# A nanobody interface with Imm1

The target was the immunity protein Imm1 from an unclassified Bradyrhizobium.

Target sequence: MADLSISVHDAEPAARISTPTELERVIRLASEEARARKMLNIIILEAANGNHLSFVVGGDDTVLSFTYGHRNPPYYASRGAQASTHPIMTCYVGLVHHTEFAREYVISFERGLTAVQEFAESGALPQSMEWMET

Starting nanobody, numbered sequentially: QVQLQESGGGLVQPGGSLRLSCAASGSISSILFMGWYRQAPGKQREQVATISKSGSTNYADSVKGRFTISRDNAKNTVYLQMNSLKPEDTAVYYCNAMTYESFPPPTESWGQGTQVTVSS

Predicted structure:
């Protein structure tokens, strides 16, 4: 696994992660912290090639977004199930700043974690799930 | 939201140097990239340089080797060191942040711009 940068909070510098075990530990701790606050938090991962993956933690559901290191389109979001009675998923960036996601992007946390682990290995758009170009 | 405040523009002779600064405030944890864009009279705005939170950089071909983007994470500030300035670098320079506040696509925030003029 190549080195990976993970950003969890405004107040803390990004952590550098080099093993799958360390990655899962950091993600689960971040999810536990968000859950303890009864919030969903967006964390941002950056691969060595500059590609970014964002991941919502703190709940049983998540949303992922992928951006290439060149910063330009195309942009991708996780493809969720379309049958939902709640069109908006509310999250907090850095556990402080409100944001909202359409439920069409929402997938299970465990499917999202699998995709994050694939991203950590490849640095590329995960193939273990479906994406919507946005 | 992310707010951006630029400074450091001015008038300089060809071959001279300037350093632009851009301070970010607000939802700074959501920032994927910060960077500089420029717009000359009668031309489209173009990307000059970008930097990620981890320090990965990208430059337009026209400024490679002359301009350097850097970031002070403690101050949430990015800098553009512009050396060997040419008349064709004359433009309004805008700070930009690409953020993950709205979904999708990522949202962009812009500064008000600072004028750089390279003239004899």
């Amino acid at each position: 696994m190549a080195d990976l940068s993970i950003s969890v909070h405004d107040a803390e510098p990004a952590a550098r992660i080099s093993t799958p075990t360390e990655l899962e530990r950091v993600i689960r701790l971040a999810s536990e912290e968000a859950r303890a606050r009864k919030m969903l938090n967006i964390i941002i991962l950056e691969a060595a090639n500059g590609n970014h993956l964002s991941f919502v933690v703190g709940g049983d559901d998540t949303v992922l977004s992928f951006t290439y290191g060149h910063r330009n389109p195309p942009y991708y979001a996780s493809r969720g199930a379309q049958a939902s009675t709640h069109p908006i998923m509310t999250c907090y960036v850095g556990l402080v700043h409100h944001t909202e996601f359409a439920r069409e992007y929402v997938i299970s946390f465990e499917r999202g974690l699998t995709a994050v682990q694939e991203f950590a290995e490849s640095g590329a758009l995960p193939q273990s799930m479906e994406w919507m170009e946005t | 939201q992310v707010q951006l405040q630029e400074s450091g523009g001015g008038l300089v002779q060809p071959g001279g140097s300037l350093r632009l600064s851009c301070a970010a405030s607000g939802s700074i944890s959501s920032i994927l990239f910060m960077g500089w864009y420029r717009q000359a009279p009668g031309k489209q705005r173009e990307q000059v340089a970008t930097i990620s939170k981890s320090g990965s950089t990208n430059y337009a071909d026209s400024v490679k080797g002359r301009f350097t983007i850097s970031r002070d994470n403690a101050k949430n500030t990015v800098y553009l060191q512009m050396n060997s300035l040419k008349p064709e670098d004359t433009a309004v320079y805008y700070c930009n942040a690409m953020t993950y506040e709205s979904f999708p696509p990522p949202t962009e925030s812009w500064g008000q711009g600072t004028q750089v003029t390279v003239s004899s």

All structures and binding effects here were computed rather than measured.

## The surface around target H52 and R71

F33L and N96R, placed in the starting nanobody, shifted predicted binding very unfavorably. In that first reference, binder F33 (CDR1) had rested against target H52, G69 and R71, while binder N96 (CDR3) hydrogen-bonded to R71. The mutant could not be placed reliably. Losing a flat ring or bringing two arginines together might have been responsible.

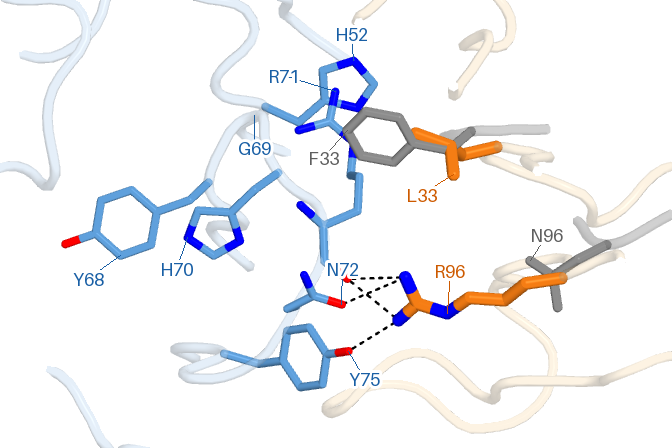
F33L and N96R near target H52, G69 and R71, with old side chains gray, new ones orange and target residues blue. Throughout, dashed lines are the polar contacts of just the one model drawn; the text goes by what most predictions agree on, which may be fewer bonds.

For S56L with M98L, the predicted outcome was a gain of affinity. In CDR2, binder position 56 traded a hydrogen bond to target E46 for contact with target N49. In CDR3, leucine kept methionine's contacts with target R71 and Y75, perhaps with less flexibility to lose. Neither mutation could be credited alone, and the pair became the reference.

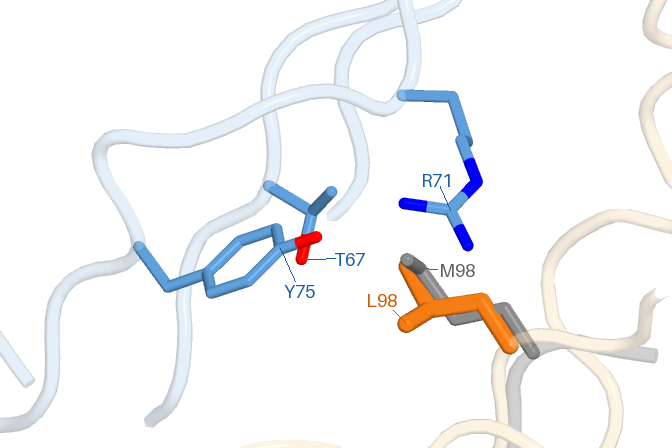
M98L beside target T67, R71 and Y75.

The L32A, E101R mutant was expected to bind less avidly than the reference. Binder L32 had covered target I44, H52 and T67; alanine reached only H52, adding a backbone hydrogen bond. Binder position 101 gained a backbone bond to target T99, but these bonds apparently did not repay the lost nonpolar contact.

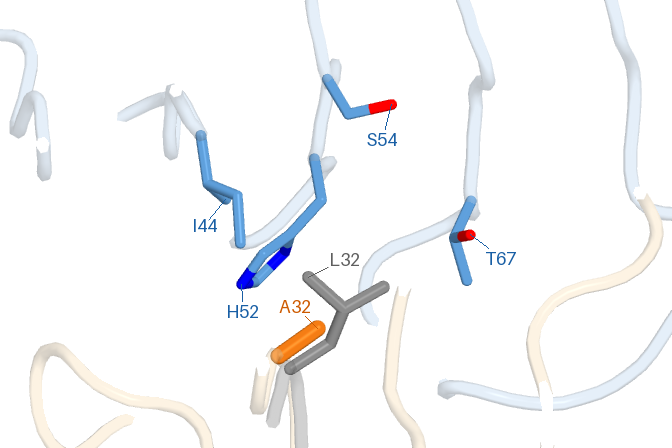
L32A beside target I44, H52 and T67.

The computed effect of F33Q with E101S, judged against the reference, was a large reduction in binding. No reliable pose emerged. Binder E101 had made no steady contact, so suspicion fell on replacing F33, whose ring had lain across target H52, G69 and R71, with a flexible polar chain.

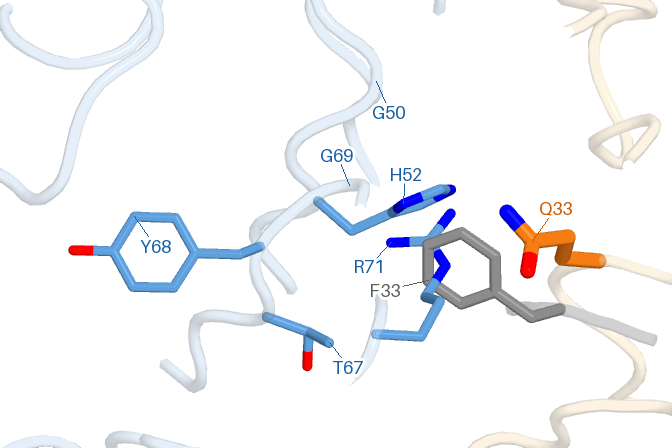
F33Q near target H52, G69 and R71.

The effect of S27I, L32V and N96R on predicted binding was negative. In CDR1, I27 gained contact with target H97, while V32 kept only target I44. Binder R96 hydrogen-bonded to target N72, Y75 and the R71 backbone, but binder F33 lost H52 and G69, and framework Y37 lost its bond to R71. Arginine could thus be accommodated, though possibly at its neighbors' expense.

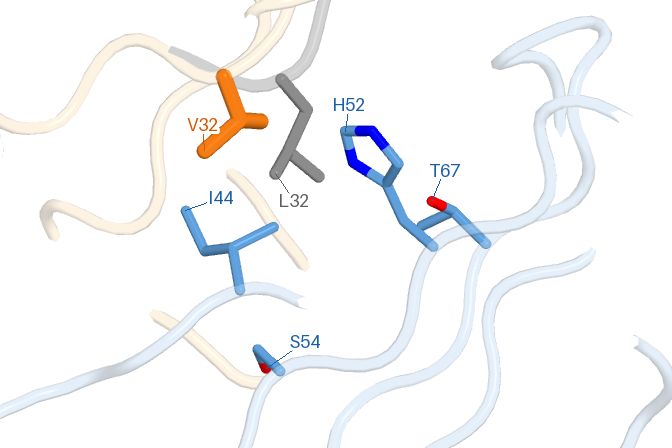
L32V beside target I44, H52 and T67.

## CDR3 and the target's strands

With P106F and E108G, modelled binding suffered greatly. Binder P106 had lain against target Y75, and binder E108 had formed a salt bridge with target R71. The nanobody adopted a different pose, with F106 on target S54 and G108 making no steady contact. Removing the charge pair, or replacing a rigid proline while adding a flexible glycine, may have unsettled the loop.

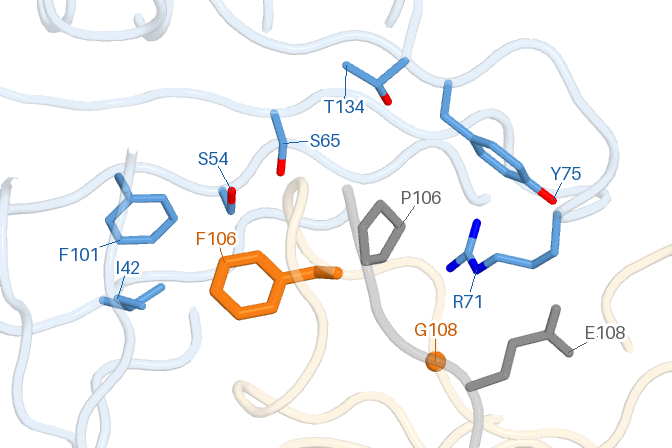
P106F and E108G with target S54, R71 and Y75.

P105K, placed in the reference, shifted predicted binding favorably. Lysine touched target T134 just as proline had, and the gains lay nearby. Binder P104 left T134 for target V63 and a backbone hydrogen bond to target S65, while binder Y100 bonded to target S54. Releasing proline's backbone constraint probably let CDR3 settle against the strands. This design became the reference.

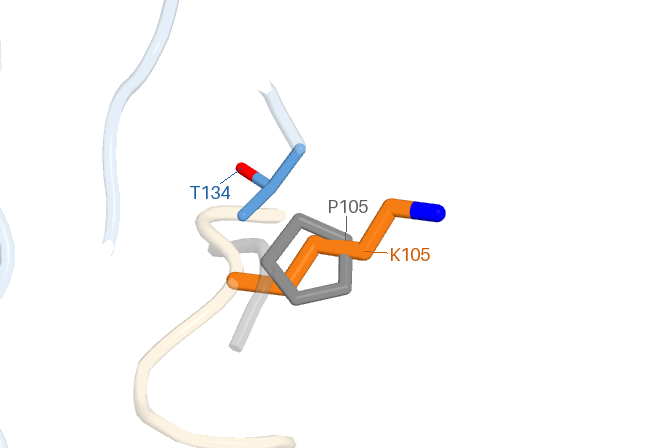
P105K beside target T134.

For L32M with P104A, the prediction was a loss of affinity. Binder M32 kept target I44 and added contact and a backbone bond with H52. Binder A104 retained target S65 and Y105 but lost V63 and A77, while binder F103 slipped off target S54 and V56, and Y100 lost its S54 bond. Proline's ring may have both filled space and positioned its neighbors.

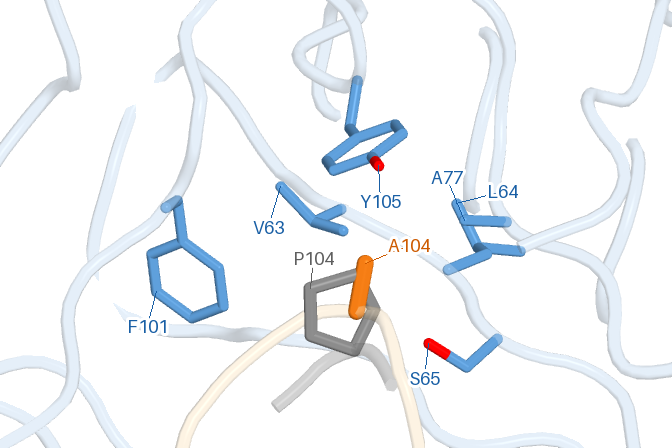
P104A near target V63, S65, A77 and Y105.

## CDR2 and the tip of CDR3

The S54G mutant was expected to bind about as well as the reference. Binder S54 had hydrogen-bonded to target E46 through side chain and backbone, whereas glycine only grazed it. Binder K53 picked up target S7 and the D10 backbone, so either the serine bonds were worth little or new contacts offset them. The reference kept serine.

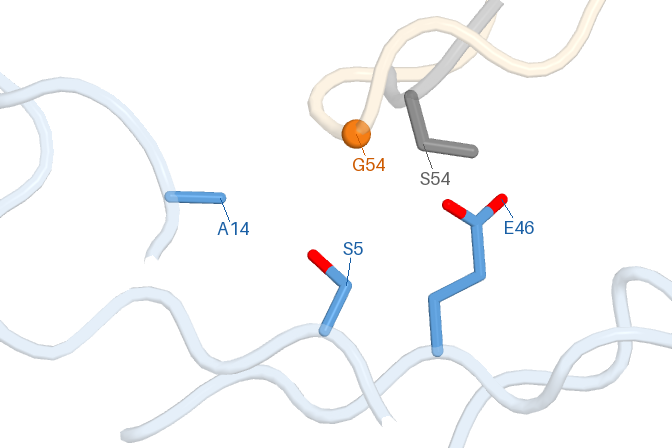
S54G near target S5, A14 and E46.

Judged against the reference, S29N with F103L reduced predicted binding. In CDR1, N29 still engaged target D10. Binder F103 had spanned target I42, S54, V56, V63, S65 and F101, but leucine reached only I42 and F101, and binder Y100 exchanged its bonds to the two serines for one to target T67. This broad patch seemed to need the larger ring.

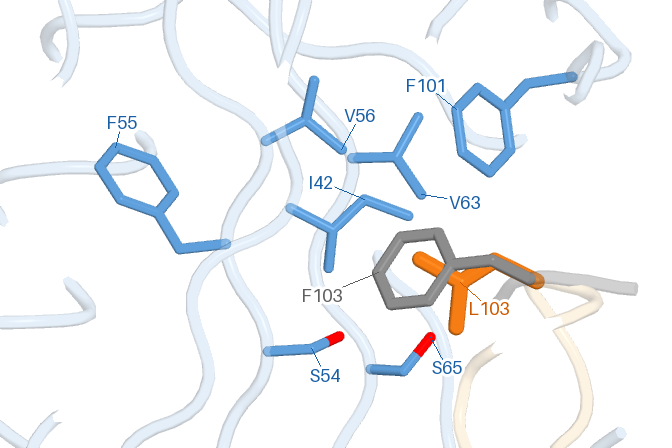
F103L among target I42, V56, V63 and F101.

The computed effect of K53T on binding was about neutral. Binder K53 had only brushed target S7, I44 and E46. Threonine added a hydrogen bond to target H52, while binder S29 lost its packing against target D10. A new polar bond must repay the water it displaces, which may explain the lack of benefit. The mutation was not kept.

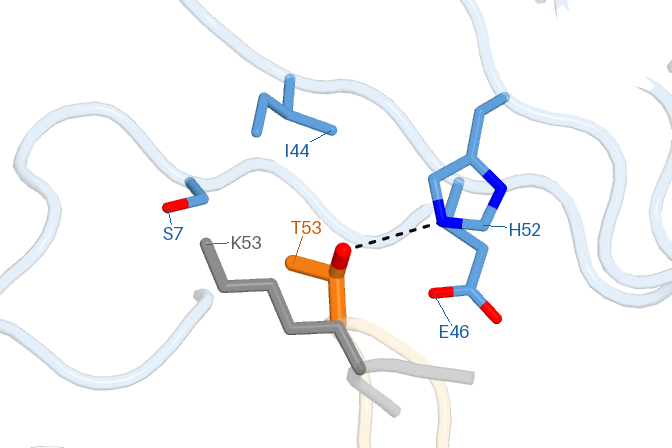
K53T near target S7, I44, E46 and H52.

With P104I, predicted binding suffered. Isoleucine kept target A77 and Y105 and gained target F101 and T134, but gave up V63 and the backbone bond to S65. Binder Y100 lost both serine bonds, and binder L98 left target Y75. Since a smaller residue had also accompanied a decline here, proline's shape probably mattered more than bulk.

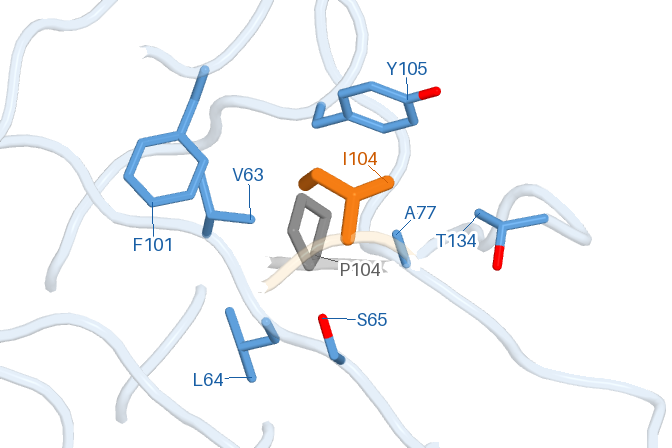
P104I among target V63, S65, A77, F101, Y105 and T134.

P106N, placed in the reference, left predicted binding about where it was. Asparagine preserved proline's contact with target Y75 and added a hydrogen bond to target T67. Proline was therefore replaceable here, although the reference retained it. In hindsight, the earlier change of pose more likely reflected phenylalanine's bulk or the loss of binder E108.

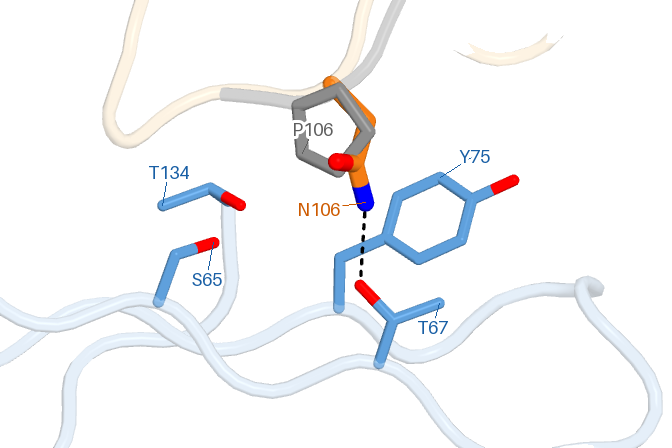
P106N beside target T67 and Y75.

## The rim around target E46

For F33Y, L56S and K105H, the predicted outcome was a loss of affinity. Binder S56 regained its bond to target E46, and binder H105 bonded to target Y105. However, binder Y33 held only target R71, losing H52 and G69, and R71 lost its hydrogen bond to binder Y37 and its salt bridge to binder E108. The added hydroxyl may have displaced the ring, though no design tested it alone.

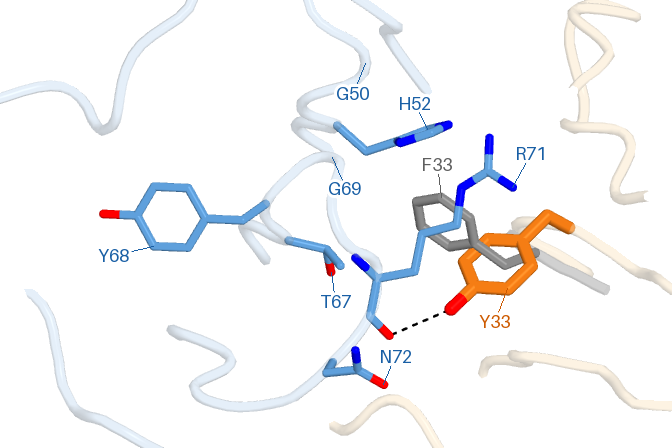
F33Y near target H52, G69 and R71.

The S30N, S54R, Y100F mutant was expected to bind more avidly than the reference, and replaced it. Binder R54 kept the backbone bond to target E46, formed a salt bridge with target D3 and hydrogen-bonded to the backbones of D3, E46 and A47. This acidic rim plausibly suited a long cation, despite target R16 nearby. Binder F100 stayed against target S54 and S65 without tyrosine's hydrogen bonds, and CDR1's N30 hardly touched the target. Arginine's contribution was not isolated.

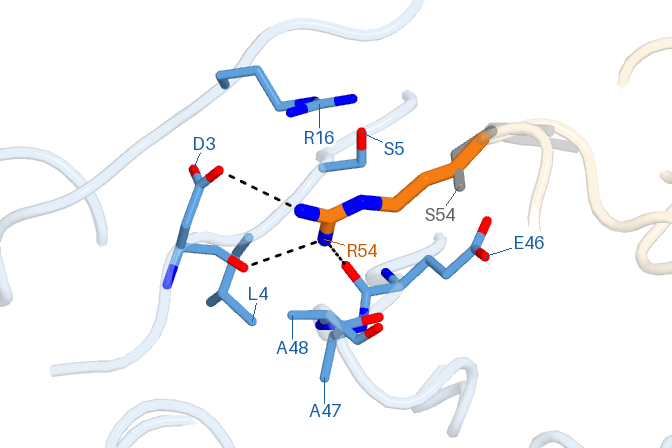
S54R near target D3, R16, E46 and A47.

The modelled effect of R54H with K105N, judged against the reference, was a reduction in binding. Binder H54 lay along target S5, I6, S7, A14, I44 and E46 and bonded to S7, but the D3 salt bridge was gone. Binder N105 kept target T134 and bonded to target Y105. Shorter and mostly uncharged, histidine probably could not replace arginine, although N105 may have shared the cost.

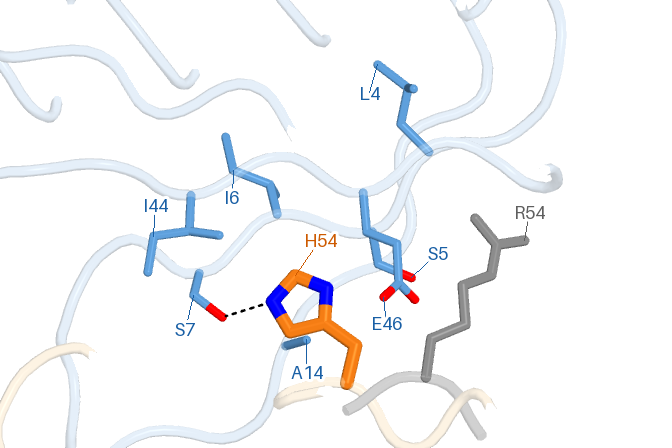
R54H near target S5, S7, I44 and E46.

## The whole interface

The best design carried S30N, S54R, S56L, M98L, Y100F and P105K. It had a confidently modelled interface and was predicted to bind far better than the starting nanobody.

Final sequence: QVQLQESGGGLVQPGGSLRLSCAASGSISNILFMGWYRQAPGKQREQVATISKRGLTNYADSVKGRFTISRDNAKNTVYLQMNSLKPEDTAVYYCNALTFESFPKPTESWGQGTQVTVSS

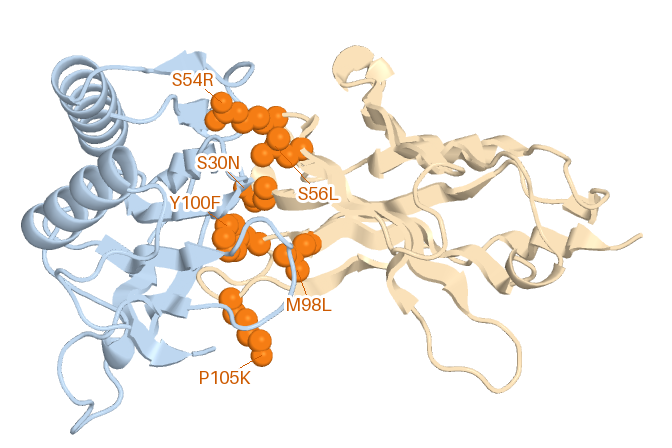
The final complex, with the target pale blue, the binder pale orange and side chains that differ from the start as orange spheres.

The predictions favored surrounding target R71 with binder F33 and L98 for packing, Y37 and N96 for hydrogen bonds, and E108 for opposite charge. Leucine at binder 32 suited target I44 and H52. Across the target's strands, they favored aromatic rings at binder 100 and 103, proline at 104 and a release from proline at 105, where lysine served. At the rim, the best design offered binder R54 to target D3 and E46.

Binder positions 53 and 106 tolerated small polar residues without predicted gain. The predictions argued against designs that replaced F33, shrank L32 or F103, exchanged P104, introduced R96 or removed E108, although most of those mutations were tested in combination. Overall, they favored preserving close packing and charge pairs over collecting extra hydrogen bonds.